Engineer: How does a nanobody grip a largely helical patch where hydrophobic side chains sit among glutamines and acidic groups? It has to cover the greasy surface while giving the polar groups suitable partners. The target is a bacterial MIP18 family-like domain-containing protein.

Target sequence: MNEKLIGAVLEKLREVMDPETGVDVVRMRLIENLVCDEDGDISYTFRPSSPLCPIAVPLAMEIIQAVSDVPGVNRQHMQVVDYVQADQLNALLKTILQS

Starting nanobody: ELQLVESGGGLVQAGGSLTVSCAASGFTGITLLDGWSRQAPGKERELVAAIDIFDGTKYADTVKGRFTISRDNAKNTLYLQMNSLKPEDTAMYYCAKLVFSGGRTRTYWGQGTQVTVSG

Co-folded model of the target and the binder:
């Protein structure tokens, strides 16, 4: 477990605001199960604040961009849960993050 | 390069209807979100309506039930149907497109089209 990199990712994610609340995604607990290996491969869960969150797609992309900007992050995997279009969004993310 | 051109603005009487359009050209990448925002003189730009890649829609509370966002992907054109217009809807209306390309997201804006509601 790379605790230093996890800390850096969480600090970066505090800059990402939910536009509906004006509160960062870390304080809102939208990011769960954050783990990182020694190679800098990171995995986490994104849980939008409601299943019908109308900003889930742009917020997910902002989170992904913020994580990728942290020095030392190699690959990332986001699993979207509790969202009405979670299957479609997870499929899109596989295409985006694999390429 | 992606270009967004709004059209259809004009002067309309209170209670009337108007449709504004936004044509996109030169597009590459994946569109994540299309939207309409507006800015009245002396006010901040505000989101009016958005439609995401999965056709999920969002409207500002001030326009719910009166405005409808839609798009025609074959024509790369975004629409905003505005009914029951009020003088308070007077503003410059901008379309926006959030795009994923080259591994990053970017927001593009059009030049705006003026909607003026009299009476």
């Amino acid at each position: 477990m790379n605790e230093k990199l996890i800390g850096a990712v969480l600090e970066k994610l505090r800059e990402v605001m939910d536009p509906e609340t004006g509160v960062d995604v870390v304080r809102m607990r939208l990011i769960e199960n954050l783990v990182c290996d020694e190679d800098g491969d990171i995995s986490y869960t994104f849980r939008p604040s409601s299943p019908l969150c109308p900003i889930a797609v742009p917020l997910a992309m902002e989170i992904i961009q913020a994580v990728s900007d942290v020095p030392g992050v190699n690959r990332q995997h986001m699993q979207v849960v509790d969202y009405v279009q979670a299957d479609q969004l997870n499929a899109l993310l596989k295409t985006i993050l694999q390429s | 390069e992606l270009q967004l051109v709004e059209s259809g603005g004009g002067l309309v009487q209170a209670g009337g209807s108007l449709t504004v359009s936004c044509a996109a050209s030169g597009f590459t990448g994946i569109t994540l979100l299309d939207g309409w925002s507006r800015q009245a003189p002396g006010k901040e730009r505000e989101l009016v309506a958005a439609i995401d890649i999965f056709d999920g829609t969002k409207y500002a509370d001030t326009v719910k039930g009166r405005f409808t966002i839609s798009r025609d992907n074959a024509k790369n054109t975004l629409y905003l149907q505005m009914n029951s217009l009020k003088p308070e809807d007077t503003a410059m209306y901008y379309c926006a497109k959030l795009v994923f390309s080259g591994g990053r997201t970017r927001t593009y804006w059009g030049q705006g089209t003026q909607v003026t509601v009299s009476g």

Analyst: All structures and outcomes here are model predictions, not experimental measurements. Numbering runs sequentially along each chain, without an antibody scheme. Every change is in the binder, and the residues it touches belong to the target.

Engineer: The first step is I53T/F54M/L98I. In CDR2, Ile53 touches target Val57, and Phe54 rests against Val57, Gln85, Gln88 and Leu89. In CDR3, Leu98 meets target Pro58. What happens?

Analyst: It underperforms badly in silico, with no reliable binding pose. Losing the aromatic ring may matter, but the three changes cannot be separated. The starting design remains the current lead.

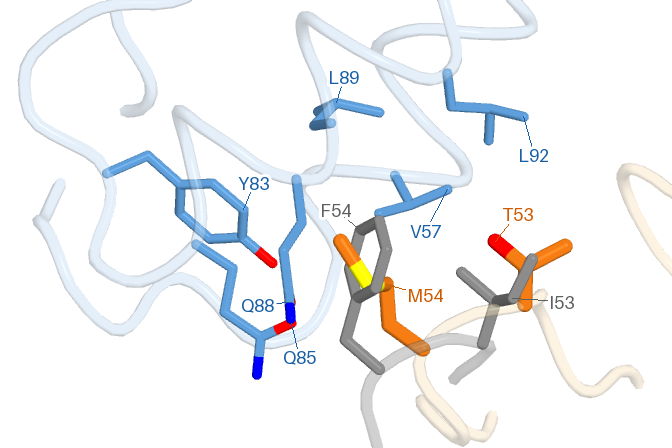
F54M and I53T are shown near target Val57, Gln85, Gln88 and Leu89, with old side chains gray, new ones orange and target residues blue. In every panel, a dashed line is a polar contact in that particular model; the discussion ignores those that don't recur across predictions.

Engineer: What about D34E/K58A/R106P? Lys58 in CDR2 forms a salt bridge with target Glu20 and touches Pro54, while binder Asp34 and Arg106 have no steady contacts.

Analyst: It comes out behind in the prediction and is dropped. Its placement is uncertain, so contacts offer no explanation, though a proline could distort CDR3.

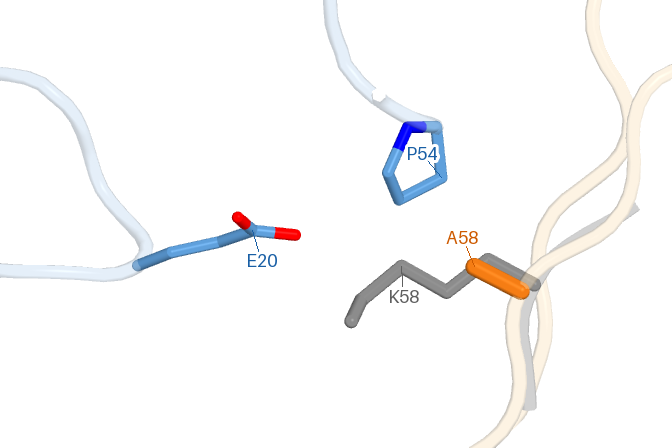
K58A is shown beside target Glu20 and Pro54.

Engineer: Next is R104S/T105S in CDR3. Arg104 lies against target Gln65 and pairs with Asp69, and Thr105 hydrogen-bonds to Gln65 through both backbone and side chain.

Analyst: This is expected to be a much weaker binder, and the current lead stays. No dependable pose emerges. Serine is short and neutral, so losing the salt bridge plausibly contributes.

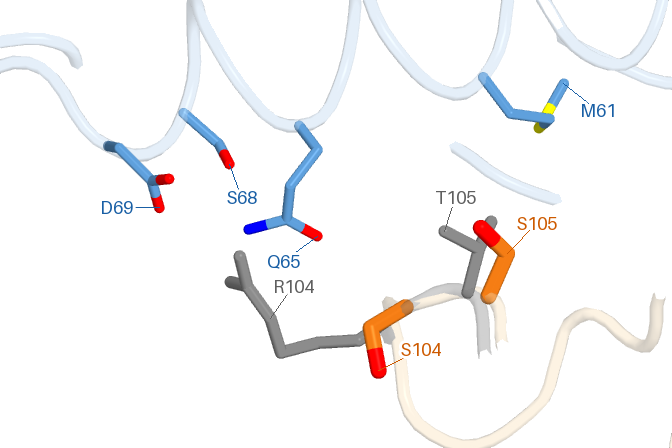
R104S and T105S are shown with target Met61, Gln65 and Asp69.

Engineer: And L98D/T107R? Leu98 touches target Pro58, while Thr107 in CDR3 makes no lasting contact.

Analyst: The pair underperforms in silico and is set aside. The binder cannot be placed with confidence, leaving it unclear which new charge, if either, is the trouble.

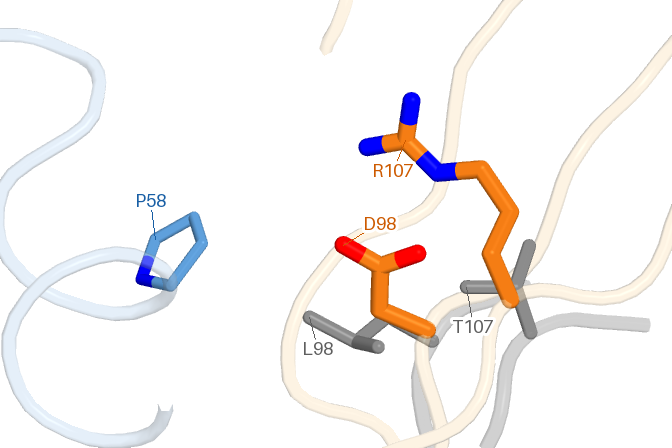
L98D and T107R are shown with target Pro58.

Engineer: How does L32D/F54N/R104N fare? Leu32 in CDR1 covers target Val57 and Met61, Phe54 reaches from Val57 to Leu89, and Arg104 engages Gln65 and Asp69.

Analyst: It falls far behind in the prediction and is discarded. There is no trustworthy pose. Putting small polar groups in place of two hydrophobic ones probably leaves the greasy patch poorly covered, and asparagine cannot form a salt bridge.

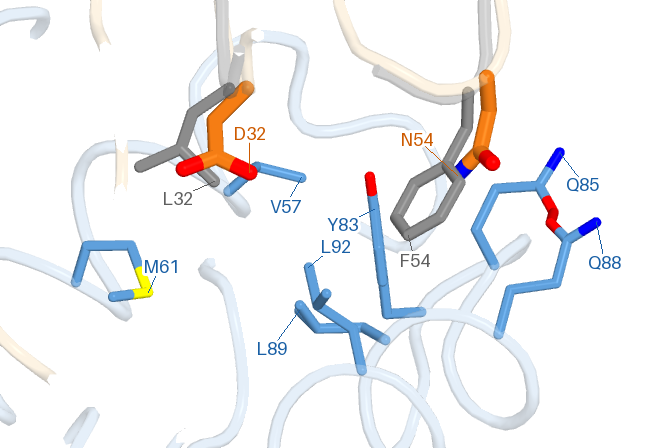
F54N and L32D are laid onto the earlier design's pose near target Val57, Met61 and Leu89.

Engineer: Then comes G56V/K58E. Gly56 in CDR2 has no steady partner, and Lys58 meets target Glu20 and Pro54.

Analyst: The prediction puts it about level with the current lead, which stays. Val56 grazes target Gln85, and Glu58 still touches Pro54 but sits near the like charge of Glu20. Either the salt bridge matters little here or the valine offsets its loss.

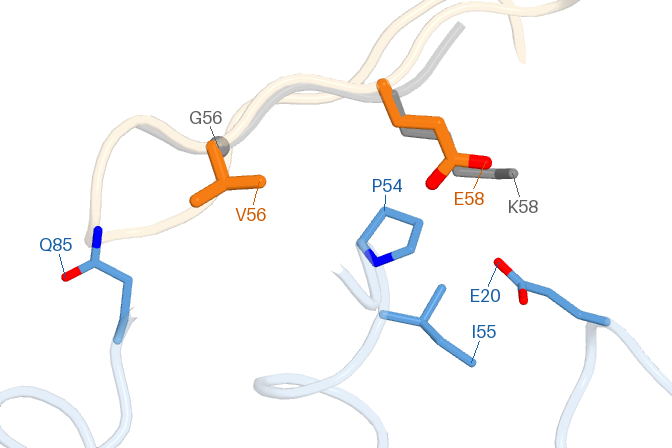
K58E and G56V are shown with target Glu20, Pro54 and Gln85.

Engineer: What of F54W/T105H? Phe54 sits among target Val57, Gln85, Gln88 and Leu89, and Thr105 hydrogen-bonds to Gln65.

Analyst: A much weaker binder is expected, so neither is kept. The pose is unresolved. Both replacements are larger, and crowding at either site is possible.

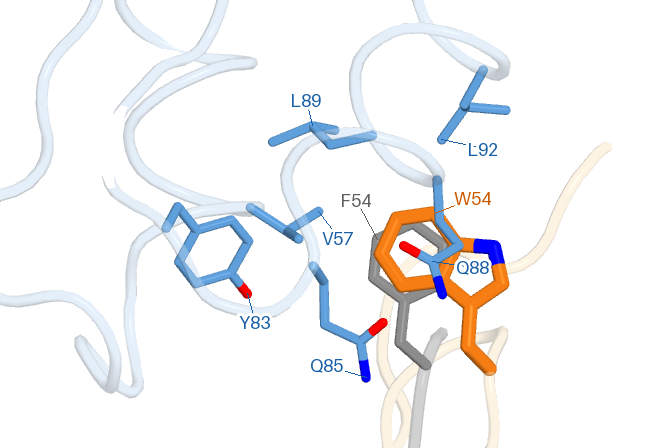
F54W is shown among target Val57, Gln85, Gln88 and Leu89.

Engineer: The next step is T105L alone, replacing the threonine that makes two hydrogen bonds to target Gln65.

Analyst: It outperforms the start in silico and becomes the current lead. Leu105 keeps the backbone bond to Gln65 and settles against target Met61 and Glu62. The added packing seems worth more than the hydroxyl's hydrogen bond.

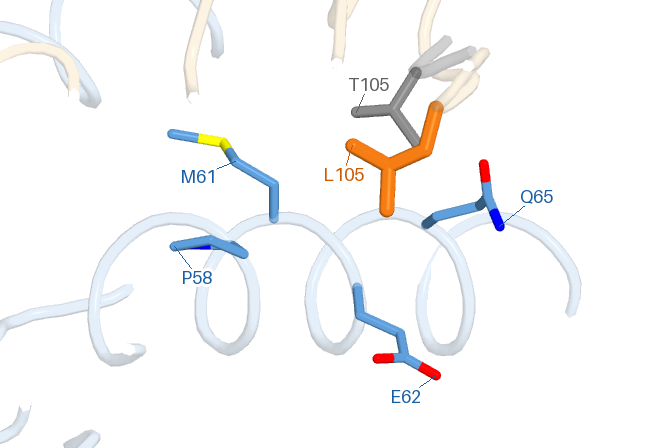
T105L is shown with target Met61, Glu62 and Gln65.

Engineer: From there, consider D34E/L105R. Asp34 in CDR1 has no steady contact, and Leu105 touches target Met61, Glu62 and Gln65.

Analyst: That comes out far behind in the prediction, so Asp34 and Leu105 stay. Without a credible pose, lost leucine packing cannot be told apart from a disturbance of CDR1.

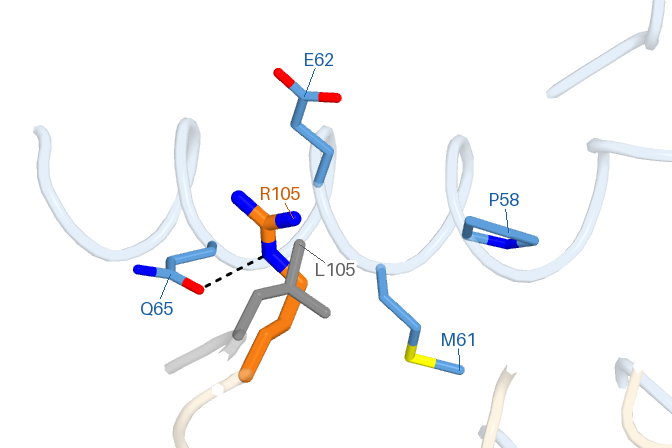
L105R is shown near target Pro58, Met61, Glu62 and Gln65.

Engineer: And G56V/L98D/L105R? Gly56 has no regular partner, Leu98 touches target Pro58, and Leu105 lies on Met61 and Glu62 while bonding to Gln65.

Analyst: This is expected to be a much stronger binder, and all three enter the current lead. Arg105 forms a salt bridge with target Glu62, touches Pro58 and keeps the backbone bond. Val56 meets target Pro54 and Val84, and Asp98 stays on Pro58. Binder Leu32 gains target Pro58, and binder Leu33 and Asp52 gain Pro54, while Ile53 leaves Val57.

Each change has appeared in another combination without a gain, so context appears decisive. Together they may seat the binder more closely around the target's two prolines.

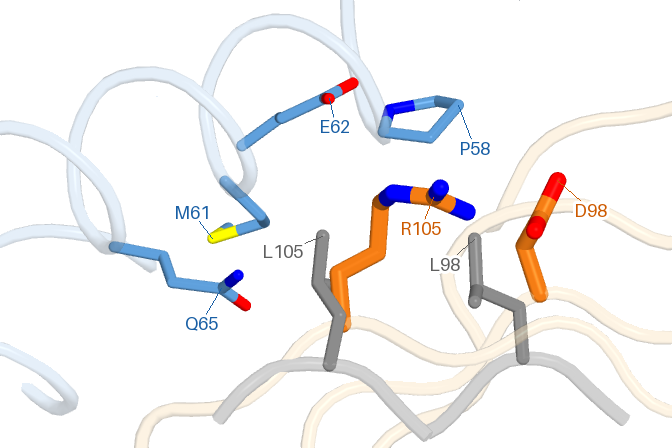
L105R and L98D are shown with target Pro58, Glu62 and Gln65.

Engineer: Next is V56E/R105T. Val56 covers target Pro54 and Val84, and Arg105 engages Pro58, Glu62 and Gln65.

Analyst: It underperforms heavily in silico and is dropped. No pose is reliable. Glutamate probably suits those nonpolar neighbours poorly, and threonine cannot supply the charge pairing.

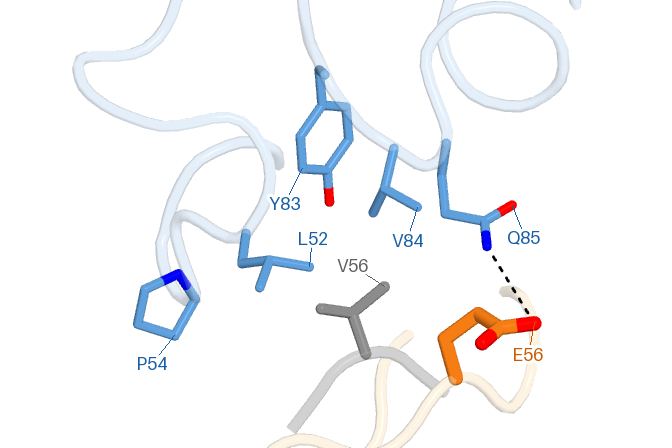
V56E is shown near target Pro54, Tyr83 and Val84.

Engineer: What about F54L/V56T/G103R? Phe54 now touches target Leu92 as well as Val57, Gln85, Gln88 and Leu89. Val56 meets Pro54 and Val84, and Gly103 in CDR3 just brushes Gln65.

Analyst: The prediction leaves it far behind the current lead, with no settled placement. Leucine may not fill the ring's space, though a more polar position 56 or the loss of a flexible glycine could also contribute.

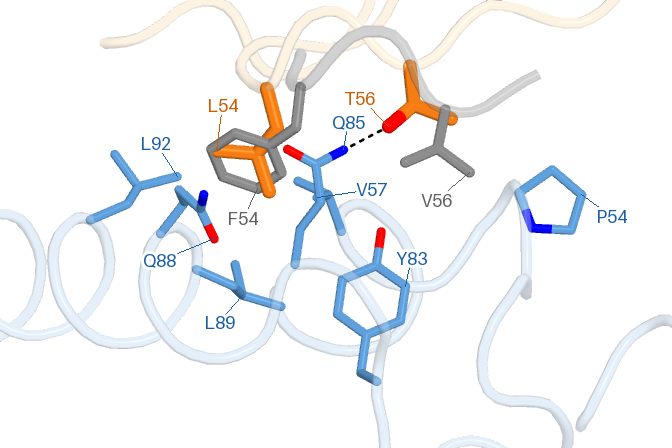
F54L and V56T are shown with target Pro54, Val57, Leu89 and Leu92.

Engineer: How about R104K alone? Arg104 lies along target Gln65 and pairs with Asp69.

Analyst: A weaker binder is expected, so arginine stays. Lys104 still touches Gln65 but loses the salt bridge. Positive charge alone seems insufficient, perhaps because reaching Asp69 takes arginine's longer, forked side chain.

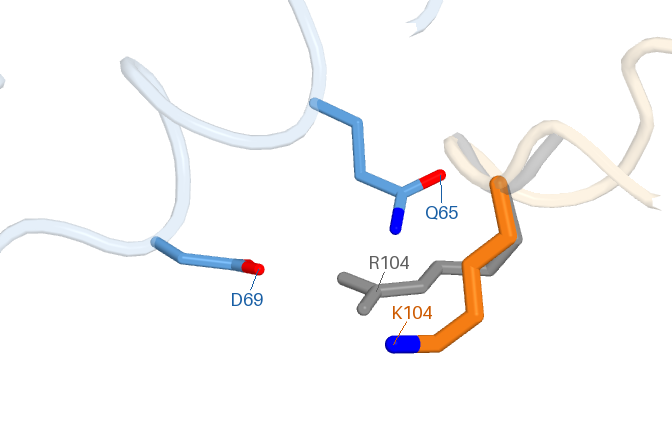
R104K is shown with target Gln65 and Asp69.

Engineer: And R105D? Arg105 touches target Pro58, pairs with Glu62 and bonds to Gln65 through its backbone.

Analyst: In silico it underperforms by a wide margin and is discarded. Asp105 keeps the backbone bond and touches target Met61, but loses Pro58 and the salt bridge. A short acidic side chain is probably a poor match for the area around Glu62.

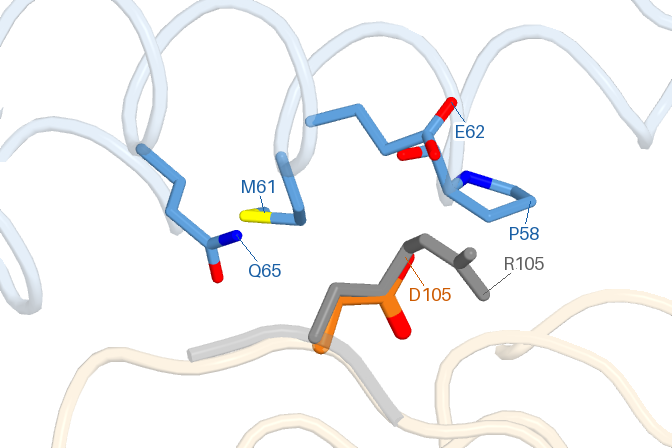
R105D is shown with target Pro58, Met61, Glu62 and Gln65.

Engineer: The next step is I30Y/R104T/R105T. Ile30 in CDR1 touches target Ile96, and the two arginines pair with Asp69 and Glu62.

Analyst: It comes out far behind in the prediction, and nothing carries forward. Tyr30 reaches target Leu92 as well as Ile96, but Thr104 only skims Gln65 and Thr105 touches just Met61. Losing both salt bridges likely outweighs any added packing.

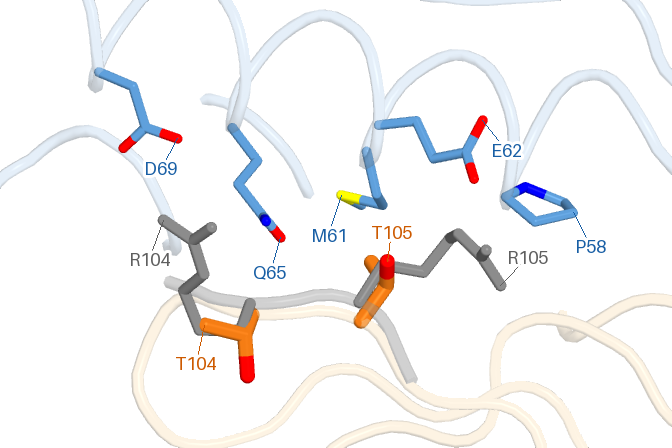
R105T and R104T are shown with target Met61, Glu62, Gln65 and Asp69.

Engineer: What happens with D52L/K58E? Asp52 in CDR2 touches target Pro54 and Val57 and hydrogen-bonds to Tyr83. Lys58 meets Glu20 and Pro54.

Analyst: It is expected to be a much weaker binder, so the current lead holds. Leu52 keeps only Pro54, which Glu58 hardly reaches, and both the hydrogen bond and the salt bridge vanish. Binder Ile53 regains target Val57, but binder Leu32, Leu33 and Val56 each lose packing. Since K58E is tolerated alongside G56V earlier, losing Asp52 may be the larger cost, though the backgrounds differ.

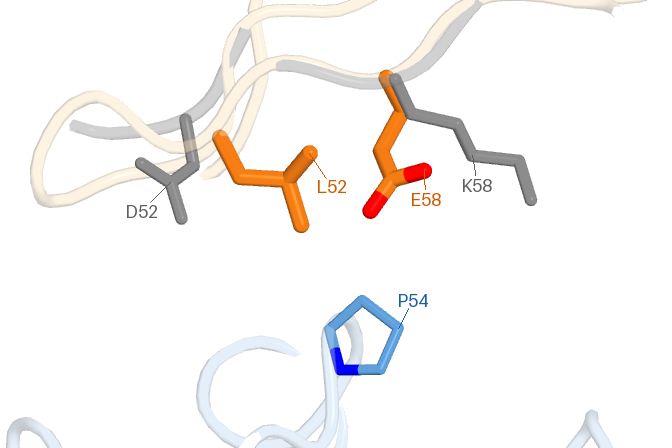
K58E and D52L are shown near target Pro54, with the old binder laid onto the new pose.

Engineer: Then there is D52Y/D98Y/R105N. Asp52 contacts target Pro54, Val57 and Tyr83, Asp98 touches Pro58, and Arg105 engages Pro58, Glu62 and Gln65.

Analyst: This greatly underperforms in silico and is set aside. Both tyrosines touch target Pro58, Tyr98 hydrogen-bonds to Glu62, and Asn105 bonds to Gln65 and the backbone of Met61. Those contacts apparently cannot replace the Tyr83 bond, the Glu62 salt bridge and the packing that binder Leu32 and Leu33 lose.

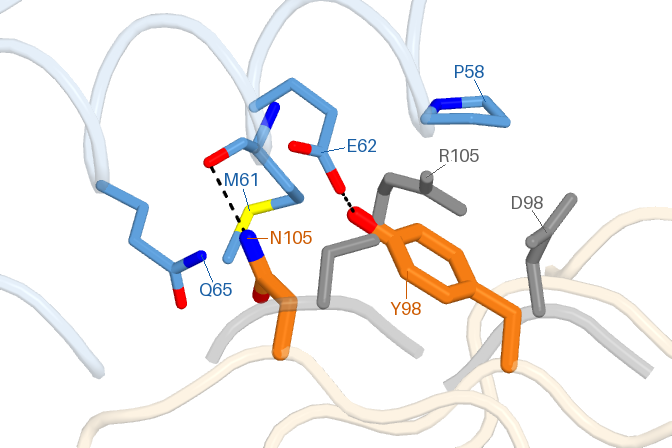
R105N and D98Y are shown with target Pro58, Met61, Glu62 and Gln65.

Engineer: How does L33Y/T107R fare? Leu33 in CDR1 rests on target Pro54 and Pro58, and Thr107 has no steady contact.

Analyst: It comes out ahead in the prediction and becomes the current lead. Tyr33 keeps both prolines and adds target Ile55, which Arg107 only grazes. Binder Arg105 gains packing against Met61 and Glu62, while Val56 leaves Pro54. A broad ring lying over the prolines is a plausible reason, but neither change is isolated.

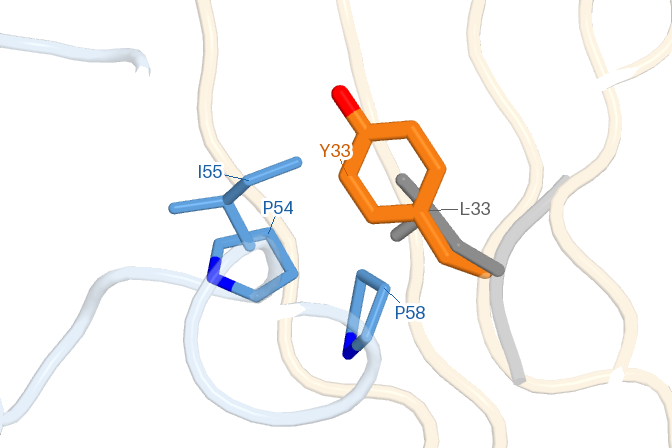
L33Y is shown with target Pro54, Ile55 and Pro58.

Engineer: And F100L? Phe100 in CDR3 spans target Met61 and Ile96.

Analyst: It is expected to be a weaker binder, so phenylalanine stays. Leu100 holds Ile96 but loses Met61. Binder Ala50, Phe54 and Val56 pick up contacts, while Ile30 loses target Ile96 and Lys58 loses target Cys53. Leucine seems too small to bridge the two helices.

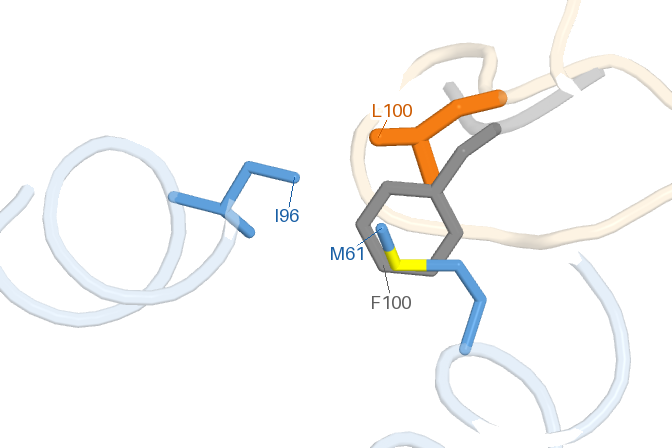
F100L is shown with target Met61 and Ile96.

Engineer: Which design is best overall?

Analyst: It is the one carrying L33Y/G56V/L98D/T105R/T107R relative to the start. It far outperforms the starting design in silico, and its interface is predicted with confidence.

Final sequence: ELQLVESGGGLVQAGGSLTVSCAASGFTGITLYDGWSRQAPGKERELVAAIDIFDVTKYADTVKGRFTISRDNAKNTLYLQMNSLKPEDTAMYYCAKDVFSGGRRRRYWGQGTQVTVSG

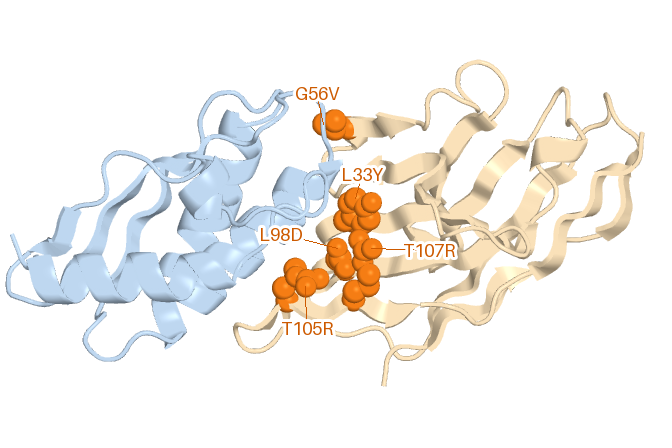
The whole final complex is shown with the target pale blue, the binder pale orange and the side chains that differ from the start as orange spheres.

Engineer: So what does this target want from a binder?

Analyst: The predictions favor hydrophobic and aromatic cover for the nonpolar surface. Binder Leu32 lies over target Val57, Pro58 and Met61, and binder Tyr33 over Pro54, Ile55 and Pro58. Phenylalanine suits binder position 54, between target Val57 and the helix bearing Leu89, and position 100, between Met61 and Ile96. Binder Ile30 and Val56 extend that cover to target Ile96 and Val84.

They also favor long, positive side chains facing the acidic groups: binder Arg104 for target Asp69, and binder Arg105 for Glu62, with a backbone bond to Gln65. Arg105 comes out ahead in the company of Val56 and Asp98, so those are best treated as a set. Binder Asp52 supplies a hydrogen bond to target Tyr83, while the evidence for binder Lys58 pairing with Glu20 is mixed.

The clearest things to avoid in the binder are lysine at 104, aspartate at 105 and leucine at 100, each of which underperforms alone in silico. Replacing Leu32, Asp52 or Phe54 also looks risky, although that evidence comes only from combined changes.